# Fitting a helical minibinder to a SinR-like protein

The binder covers a face of the SinR-like protein where strands present aliphatic and aromatic side chains, bordered by charged residues. It is 65 residues long and meets this surface with its second and third helices.

Target sequence: MSVYAITYDLKKPNQDYDDLNEKIKSLGAYSKRFDSFWLVDSSLSASEIRDKLKKEIDSDDSLLVIETKKHWASFNLAEGACKWLKSESRTF

Starting binder: MSEIERMFFRALEEAKRAGSATDAVDAMINGLDSLERSGMSEKEIRAEGKRMTKAFMRAIAEMSQ

Co-folded model of the target and the binder:
């Protein structure tokens, strides 16, 4: 399993993106850091995550999925991120 | 632009030079955490966060080329 950063730029900001939000949450343990920036711990590859999430956005929207191996180590030191990681790490 | 935004763009440029997507993500997380702690209004935090996110996506795209 790896921690991914997921970010996107949606051209129609007033649309209901509940389906996208639910799809991101379904990938694994998650932490929403900002409106369009999430951290997700998932066993899927970056390509698999991208393909699942692209179905929930328009063709002119932008989506980026990045594996963050170095960042995982940093998260154990940050208080807020550390709480999120401890909460989800109990599942292994 | 705010000092937080300036430091973010500097860190993002350093990540681009290193070719390190992980460093760019680190810059985003540190920048967003700083915004949350800044004492700025919600409107200002939202505006800066959006600018940072767009710059982040552009930087990653450039590193992939």
């Amino acid at each position: 399993m790896s921690v991914y950063a997921i970010t996107y730029d949606l051209k129609k900001p007033n649309q209901d993106y509940d389906d996208l939000n639910e799809k991101i949450k379904s990938l694994g343990a998650y932490s929403k850091r900002f409106d369009s920036f999430w951290l997700v711990d998932s066993s899927l590859s970056a390509s698999e995550i991208r393909d699942k999430l692209k179905k929930e956005i328009d063709s002119d929207d932008s989506l980026l999925v990045i594996e963050t191996k170095k960042h995982w180590a940093s998260f154990n030191l940050a208080e807020g991120a550390c709480k999120w990681l401890k909460s989800e790490s109990r599942t292994f | 632009m705010s000092e937080i935004e300036r430091m973010f763009f500097r860190a993002l440029e350093e990540a681009k030079r290193a070719g390190s997507a992980t460093d760019a993500v680190d810059a985003m997380i540190n920048g967003l955490d700083s915004l949350e702690r800044s004492g700025m209004s919600e409107k200002e935090i939202r505006a800066e966060g959006k600018r940072m996110t767009k710059a982040f996506m552009r930087a990653i795209a450039e590193m992939s080329q």

All structures and outcomes here reflect a computed view of the interface, not a laboratory measurement. Each round mutates the best design so far, and only improvements are carried forward.

## Round 1: M28S/L32V

With M28S/L32V, predicted binding weakens sharply. On binder helix 2, Met28 rests against target Phe37, and Leu32 against target Phe34 and Phe37. The variant cannot be placed reliably, perhaps because its shorter side chains leave these rings poorly covered.

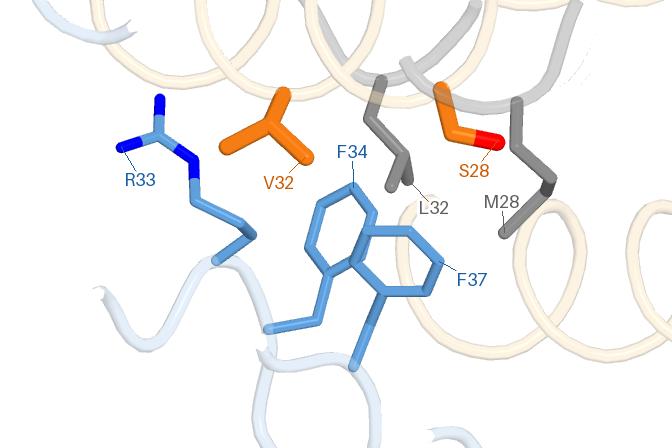
M28S/L32V near target Arg33, Phe34 and Phe37, with old side chains gray, new ones orange and target residues blue. In every panel, a dashed line is a polar contact in that particular model; the discussion ignores those that don't recur across predictions.

## Round 2: A21I/R46E

The predicted outcome for A21I/R46E, compared with the best design so far, is a wash, and neither mutation is kept. Binder position 21 still only grazes target Ile66. Position 46 loses its salt bridge to target Asp35, suggesting that this pairing is dispensable here.

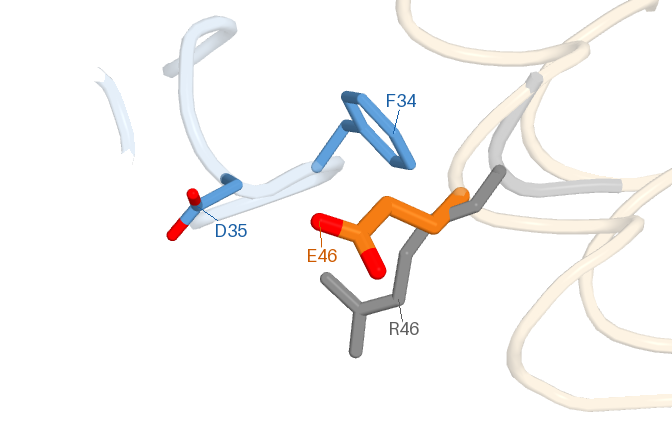
R46E beside target Phe34 and Asp35.

## Round 3: D33F

The D33F form is predicted to perform far worse than the best design so far. Binder Asp33 forms a salt bridge with target Arg33. Phenylalanine removes that charge and adds bulk, either of which may explain why no convincing complex emerges.

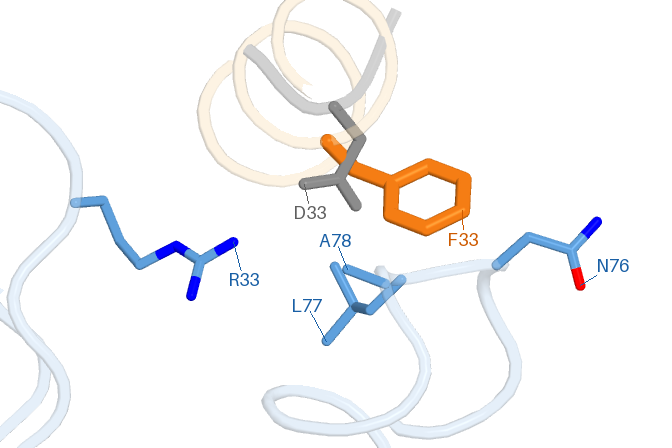
D33F with target Arg33, Asn76, Leu77 and Ala78.

## Round 4: G49A

The binder carrying G49A underperforms the best design so far in modelled binding. Gly49, on binder helix 3, hardly reaches target Phe34, whereas Ala49 meets the ring, as does binder Ile45. Helix 2, however, loses contacts with target Lys70 and Phe75, so the added methyl may nudge the binder out of position.

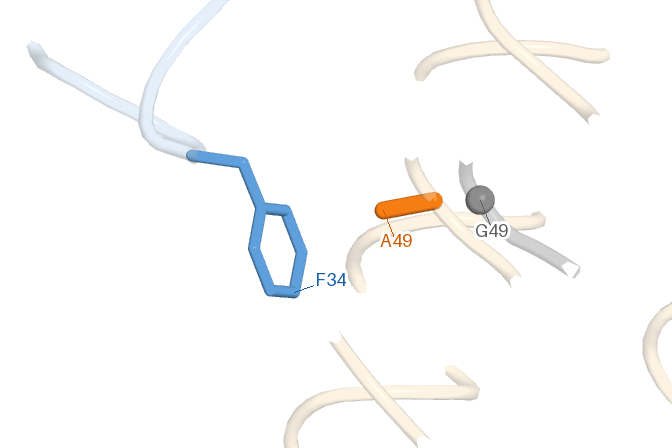
G49A beside target Phe34.

## Round 5: M28F

M28F is expected to yield a much looser binder. The flexible Met28 lies against target Phe37, but with phenylalanine the binder has no dependable placement. Hydrophobic character alone appears insufficient, and a rigid ring may fit the space poorly.

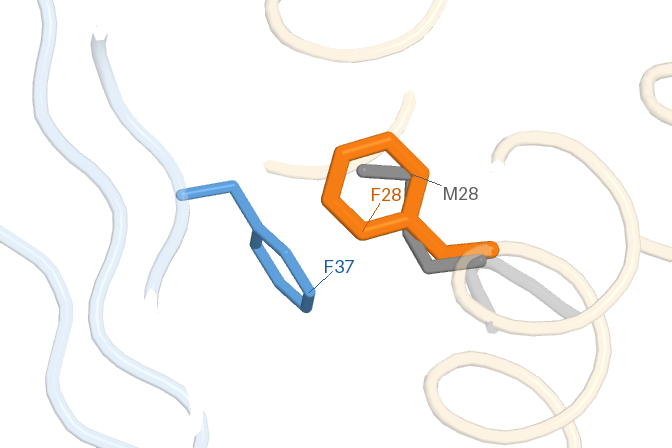
M28F beside target Phe37.

## Round 6: L32Y/I45V

Computed binding after L32Y/I45V is worse than that of the best design so far. Binder Tyr32 retains leucine's contacts with target Phe34 and Phe37, and Val45 engages Phe34 more than isoleucine does. Elsewhere the binder gains contacts with target Trp72 and Leu77 but loses others with Lys70 and Phe75. This exchange does not clearly explain the loss.

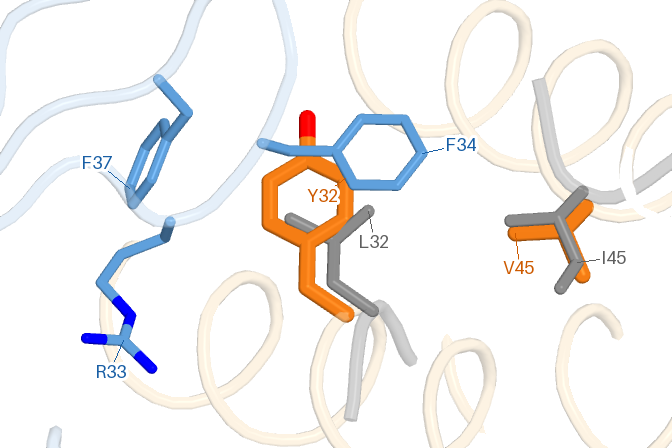
L32Y/I45V with target Arg33, Phe34 and Phe37.

## Round 7: F56R/I60T

With F56R/I60T, predicted binding falls steeply. Binder Phe56 covers target Thr7, Phe37, Leu64 and Ile66, and binder Ile60 shares the last two. The variant's position is uncertain, plausibly because charged and polar groups are costly to bury on this largely nonpolar patch.

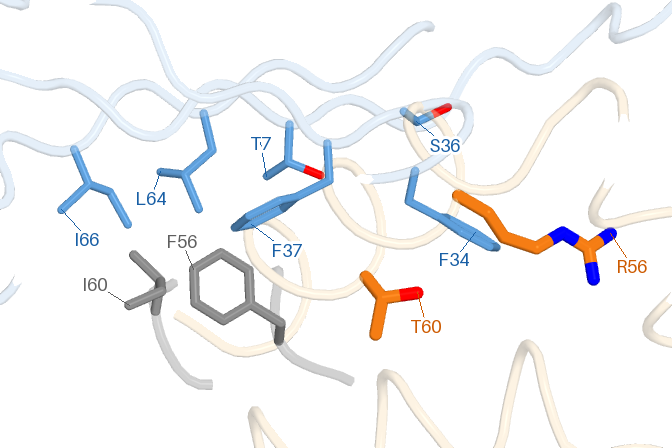
F56R/I60T laid onto the earlier pose, with target Thr7, Phe34, Ser36, Phe37, Leu64 and Ile66.

## Round 8: F56P/M57F

The computed outcome for F56P/M57F is a large loss. Next to binder Phe56, Met57 spans target Thr7, Tyr8, Asp9, Ser62 and Leu63. No reliable arrangement survives the mutations. Proline probably disturbs helix 3, although its effect cannot be separated from that of the new ring at 57.

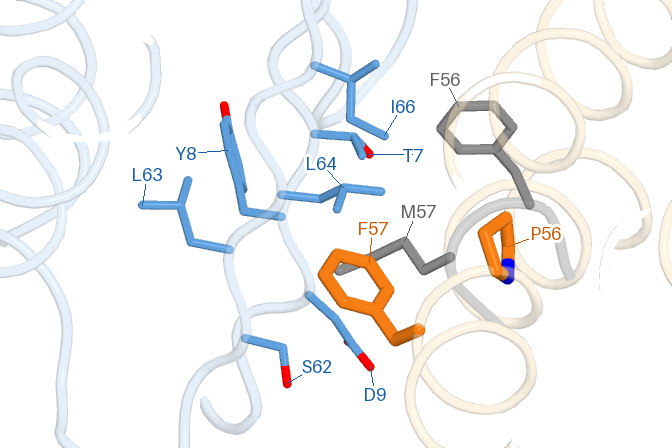
F56P/M57F with target Thr7, Tyr8, Asp9, Ser62, Leu63, Leu64 and Ile66.

## Round 9: K54H

The K54H form is predicted to perform on a par with the best design so far and is not retained. Binder Lys54 only brushes target Asp9, while His54 hydrogen bonds to it. Lost contacts with target Lys70 and Leu64 may offset the new bond.

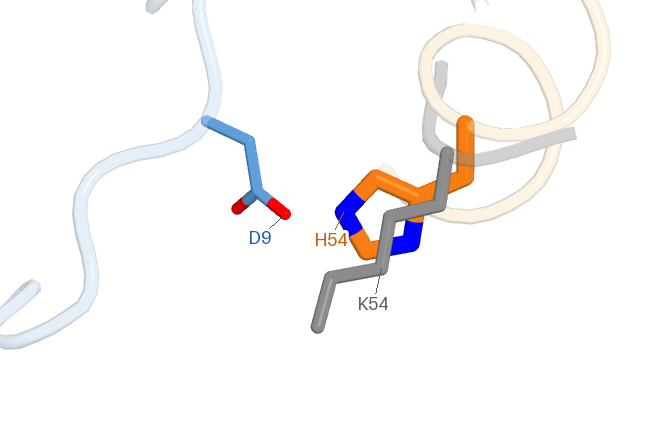
K54H beside target Asp9.

## Round 10: D33N/F56T

The binder carrying D33N/F56T falls far short of the best design so far in predicted binding and cannot be confidently positioned. Asn33 lacks the charge that pairs with target Arg33, while Thr56 offers little to replace the ring over target Phe37, Leu64 and Ile66. Either change could be responsible.

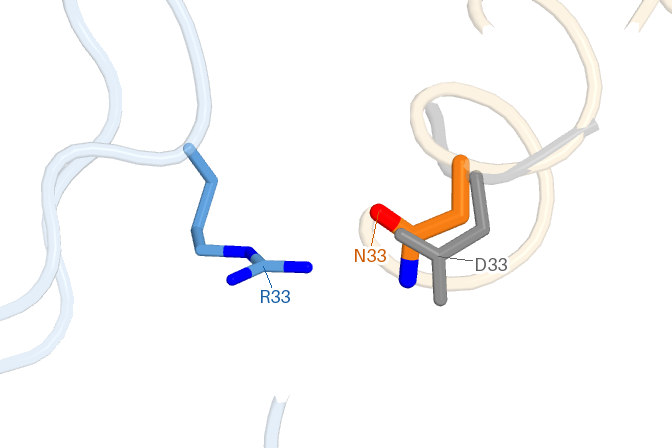
D33N laid onto the earlier pose, beside target Arg33.

## Round 11: A21V/M57A

A21V/M57A yields a binder modelled as looser. Val21 meets target Ile66 more fully than alanine does, but Ala57 keeps none of methionine's contacts around target Thr7 and Ser62. That loss, along with others elsewhere, probably outweighs the gain.

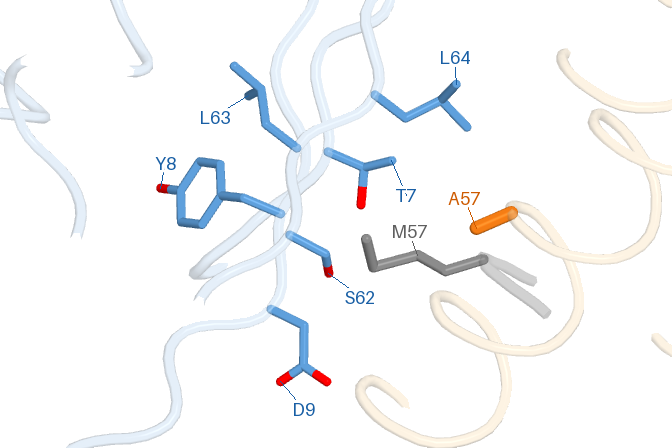
M57A with target Thr7, Tyr8, Asp9, Ser62, Leu63 and Leu64.

## Round 12: E36Y/F56L

Predicted binding after E36Y/F56L is better than that of the best design so far, and both mutations are carried forward. Binder Glu36 has no lasting partner, whereas Tyr36 hydrogen bonds to the backbone of target Arg33 and lies against target Ala81, Trp84 and Leu85. Of phenylalanine's target contacts, binder Leu56 keeps only Phe37.

The binder also shifts, bringing its Ala21 onto target Ile66 and moving its Thr22 from target Lys70 to Thr68 and the backbone of Glu67. Tyrosine's ring and hydroxyl seem well suited to a nonpolar patch beside accessible backbone, but neither mutation is tested alone.

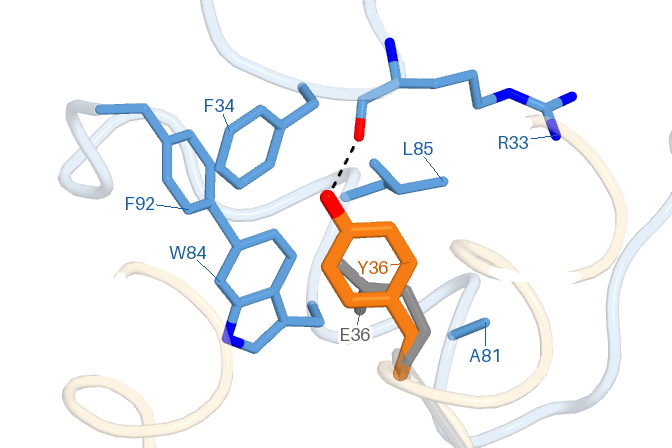
E36Y, with the old binder laid onto the new pose, among target Arg33, Phe34, Ala81, Trp84, Leu85 and Phe92.

## Round 13: L32R/R46L

With L32R/R46L, modelled binding weakens greatly. Binder Leu32 contacts target Arg33, Phe34 and Phe37; Arg32 keeps only Phe34 and hydrogen bonds to the backbone of target Asp35. Binder position 46 trades its current partners, target Thr91 and Phe92, for Asp35. The binder shifts, perhaps because charge now sits by an aromatic ring and a nonpolar group by an acid.

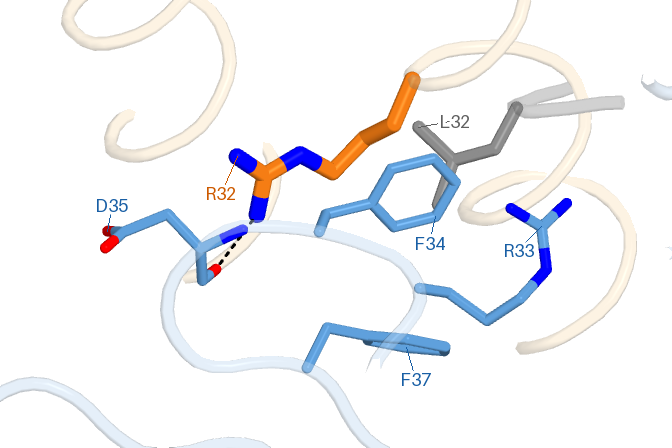
L32R with target Arg33, Phe34, Asp35 and Phe37.

## Round 14: K50N

The predicted outcome for K50N is a large loss. Binder Lys50 skims target Phe34, while Asn50 hydrogen bonds to both the side chain and backbone of target Asp35. The binder moves, and its Ala21 and Thr22 let go of target Ile66, Glu67 and Thr68. The local bonds appear to come at the expense of the wider fit.

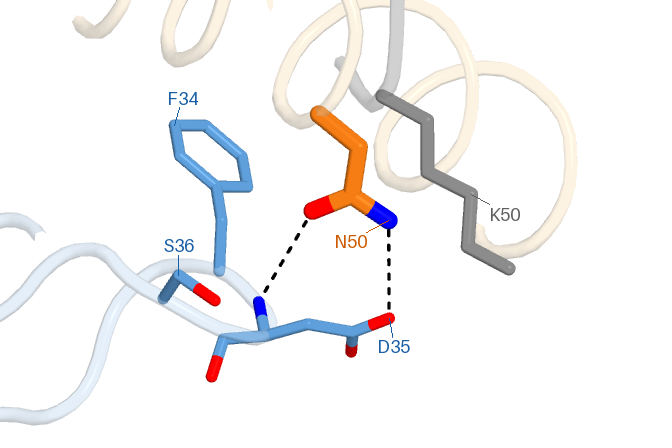
K50N with target Phe34, Asp35 and Ser36.

## Round 15: N30L

The N30L form is computed to perform worse than the best design so far. Binder Asn30 makes only glancing contact with target Lys70, whereas Leu30 reaches target Leu77. Neighbouring binder Ile29 exchanges target Phe75 for Trp72. These contacts give no clear reason for the decline.

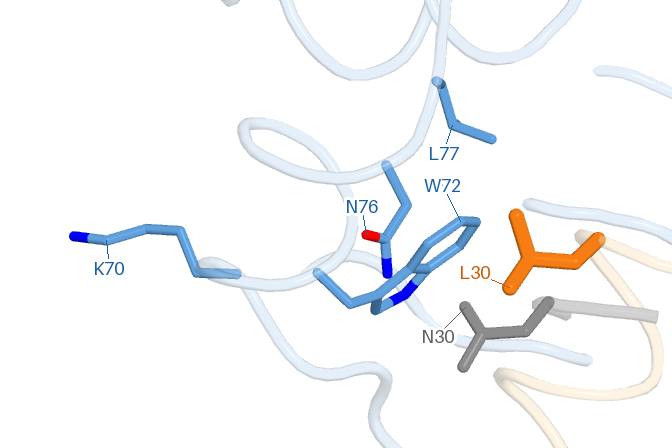
N30L with target Lys70, Trp72, Asn76 and Leu77.

## Round 16: T53R

The binder carrying T53R outperforms the best design so far in predicted binding, and the mutation is kept. On binder helix 3, Thr53 scarcely reaches target Thr7, Phe34 and Asp35. Arg53 forms a salt bridge with target Asp9, hydrogen bonds to Thr7 and the Tyr8 backbone, and lies along Ser36 and Phe37.

Arginine probably suits this site because its long stem covers the surface while its charged tip finds polar partners. Binder Asp26 also gains a hydrogen bond to the backbone of target Lys69.

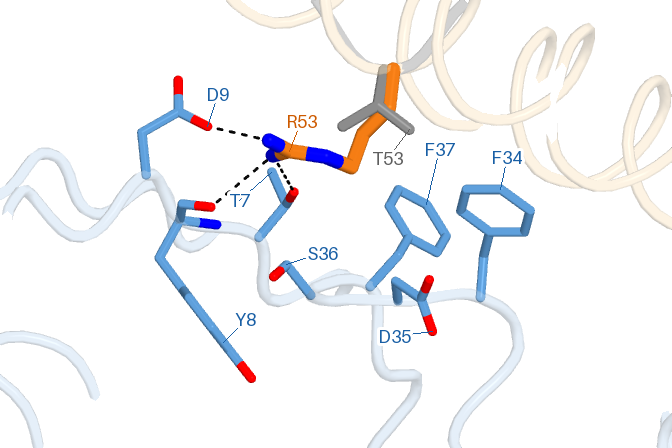
T53R with target Thr7, Tyr8, Asp9, Phe34, Asp35, Ser36 and Phe37.

## Round 17: G49F

G49F is predicted to yield a far looser binder. Unlike glycine, Phe49 presses against target Phe34 and Phe37, but binder Arg53 loses its hold on target Thr7 and Ser36. As with alanine, added contact here accompanies losses elsewhere, suggesting that there is little room for a side chain.

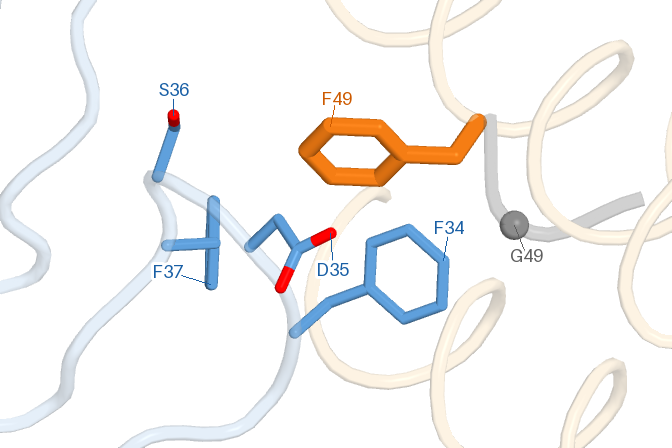
G49F with target Phe34, Asp35, Ser36 and Phe37.

## Round 18: M28V

Computed binding after M28V is far worse than that of the best design so far. Val28 still touches target Phe37, but binder Leu56 leaves that ring, Leu32 leaves target Arg33, and Arg46 loses a salt bridge to target Asp35. Short, branched valine may support the surrounding packing less well than methionine.

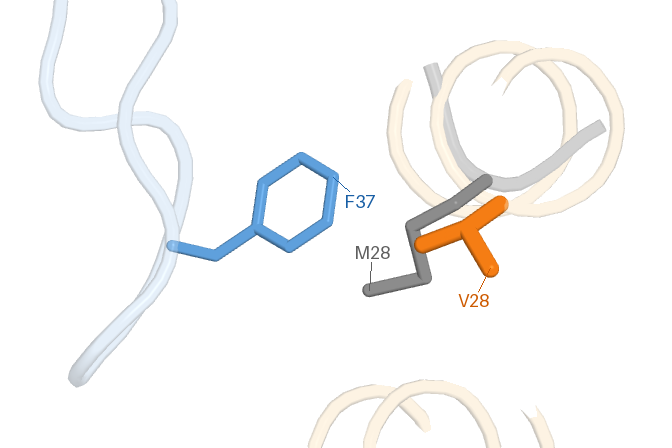
M28V beside target Phe37.

## Round 19: I45F/K50E

With I45F/K50E, predicted binding weakens. Binder Phe45 reaches target Phe34 and Trp84, where isoleucine only grazes Phe34. Binder Glu50 keeps lysine's contact with target Phe34 but brings a negative charge near target Asp9. Repulsion may contribute, as may the lost contact between binder Arg53 and target Phe37.

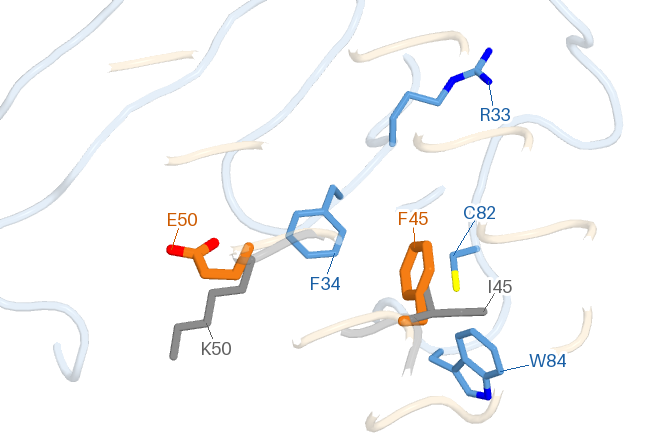
I45F/K50E with target Arg33, Phe34, Cys82 and Trp84.

## The resulting design

The best design overall carries E36Y/T53R/F56L. Its interface is confidently modelled, and it is predicted to bind far better than the starting design.

Final binder: MSEIERMFFRALEEAKRAGSATDAVDAMINGLDSLYRSGMSEKEIRAEGKRMRKALMRAIAEMSQ

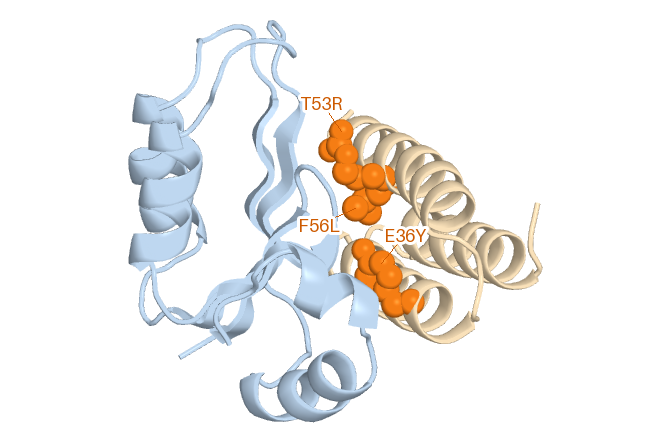
The whole final complex, with the target pale blue, the binder pale orange and side chains that differ from the start as orange spheres.

## What this target wants from a binder

The predictions favor a nonpolar center over target Phe34, Phe37, Leu64 and Ile66, supplied by binder Val25, Met28, Ile29, Leu32, Leu56, Met57 and Ile60. Shape appears to matter: methionine at 28 does better than valine or phenylalanine, and glycine at 49 better than alanine or phenylalanine.

Around that center, they favor binder aspartate at 33 facing target Arg33, and arginine at 53 reaching target Asp9. Binder tyrosine at 36, tested together with leucine at 56, extends the interface to target Trp84 and Leu85.

They disfavor replacing binder Asn30 with leucine, or Lys50 with asparagine. Paired mutations also argue, less directly, against polar residues or proline in the center, alanine at 57, and an acid at 50. New local contacts often accompany poorer predictions, so each is best weighed against what the rest of the interface gives up.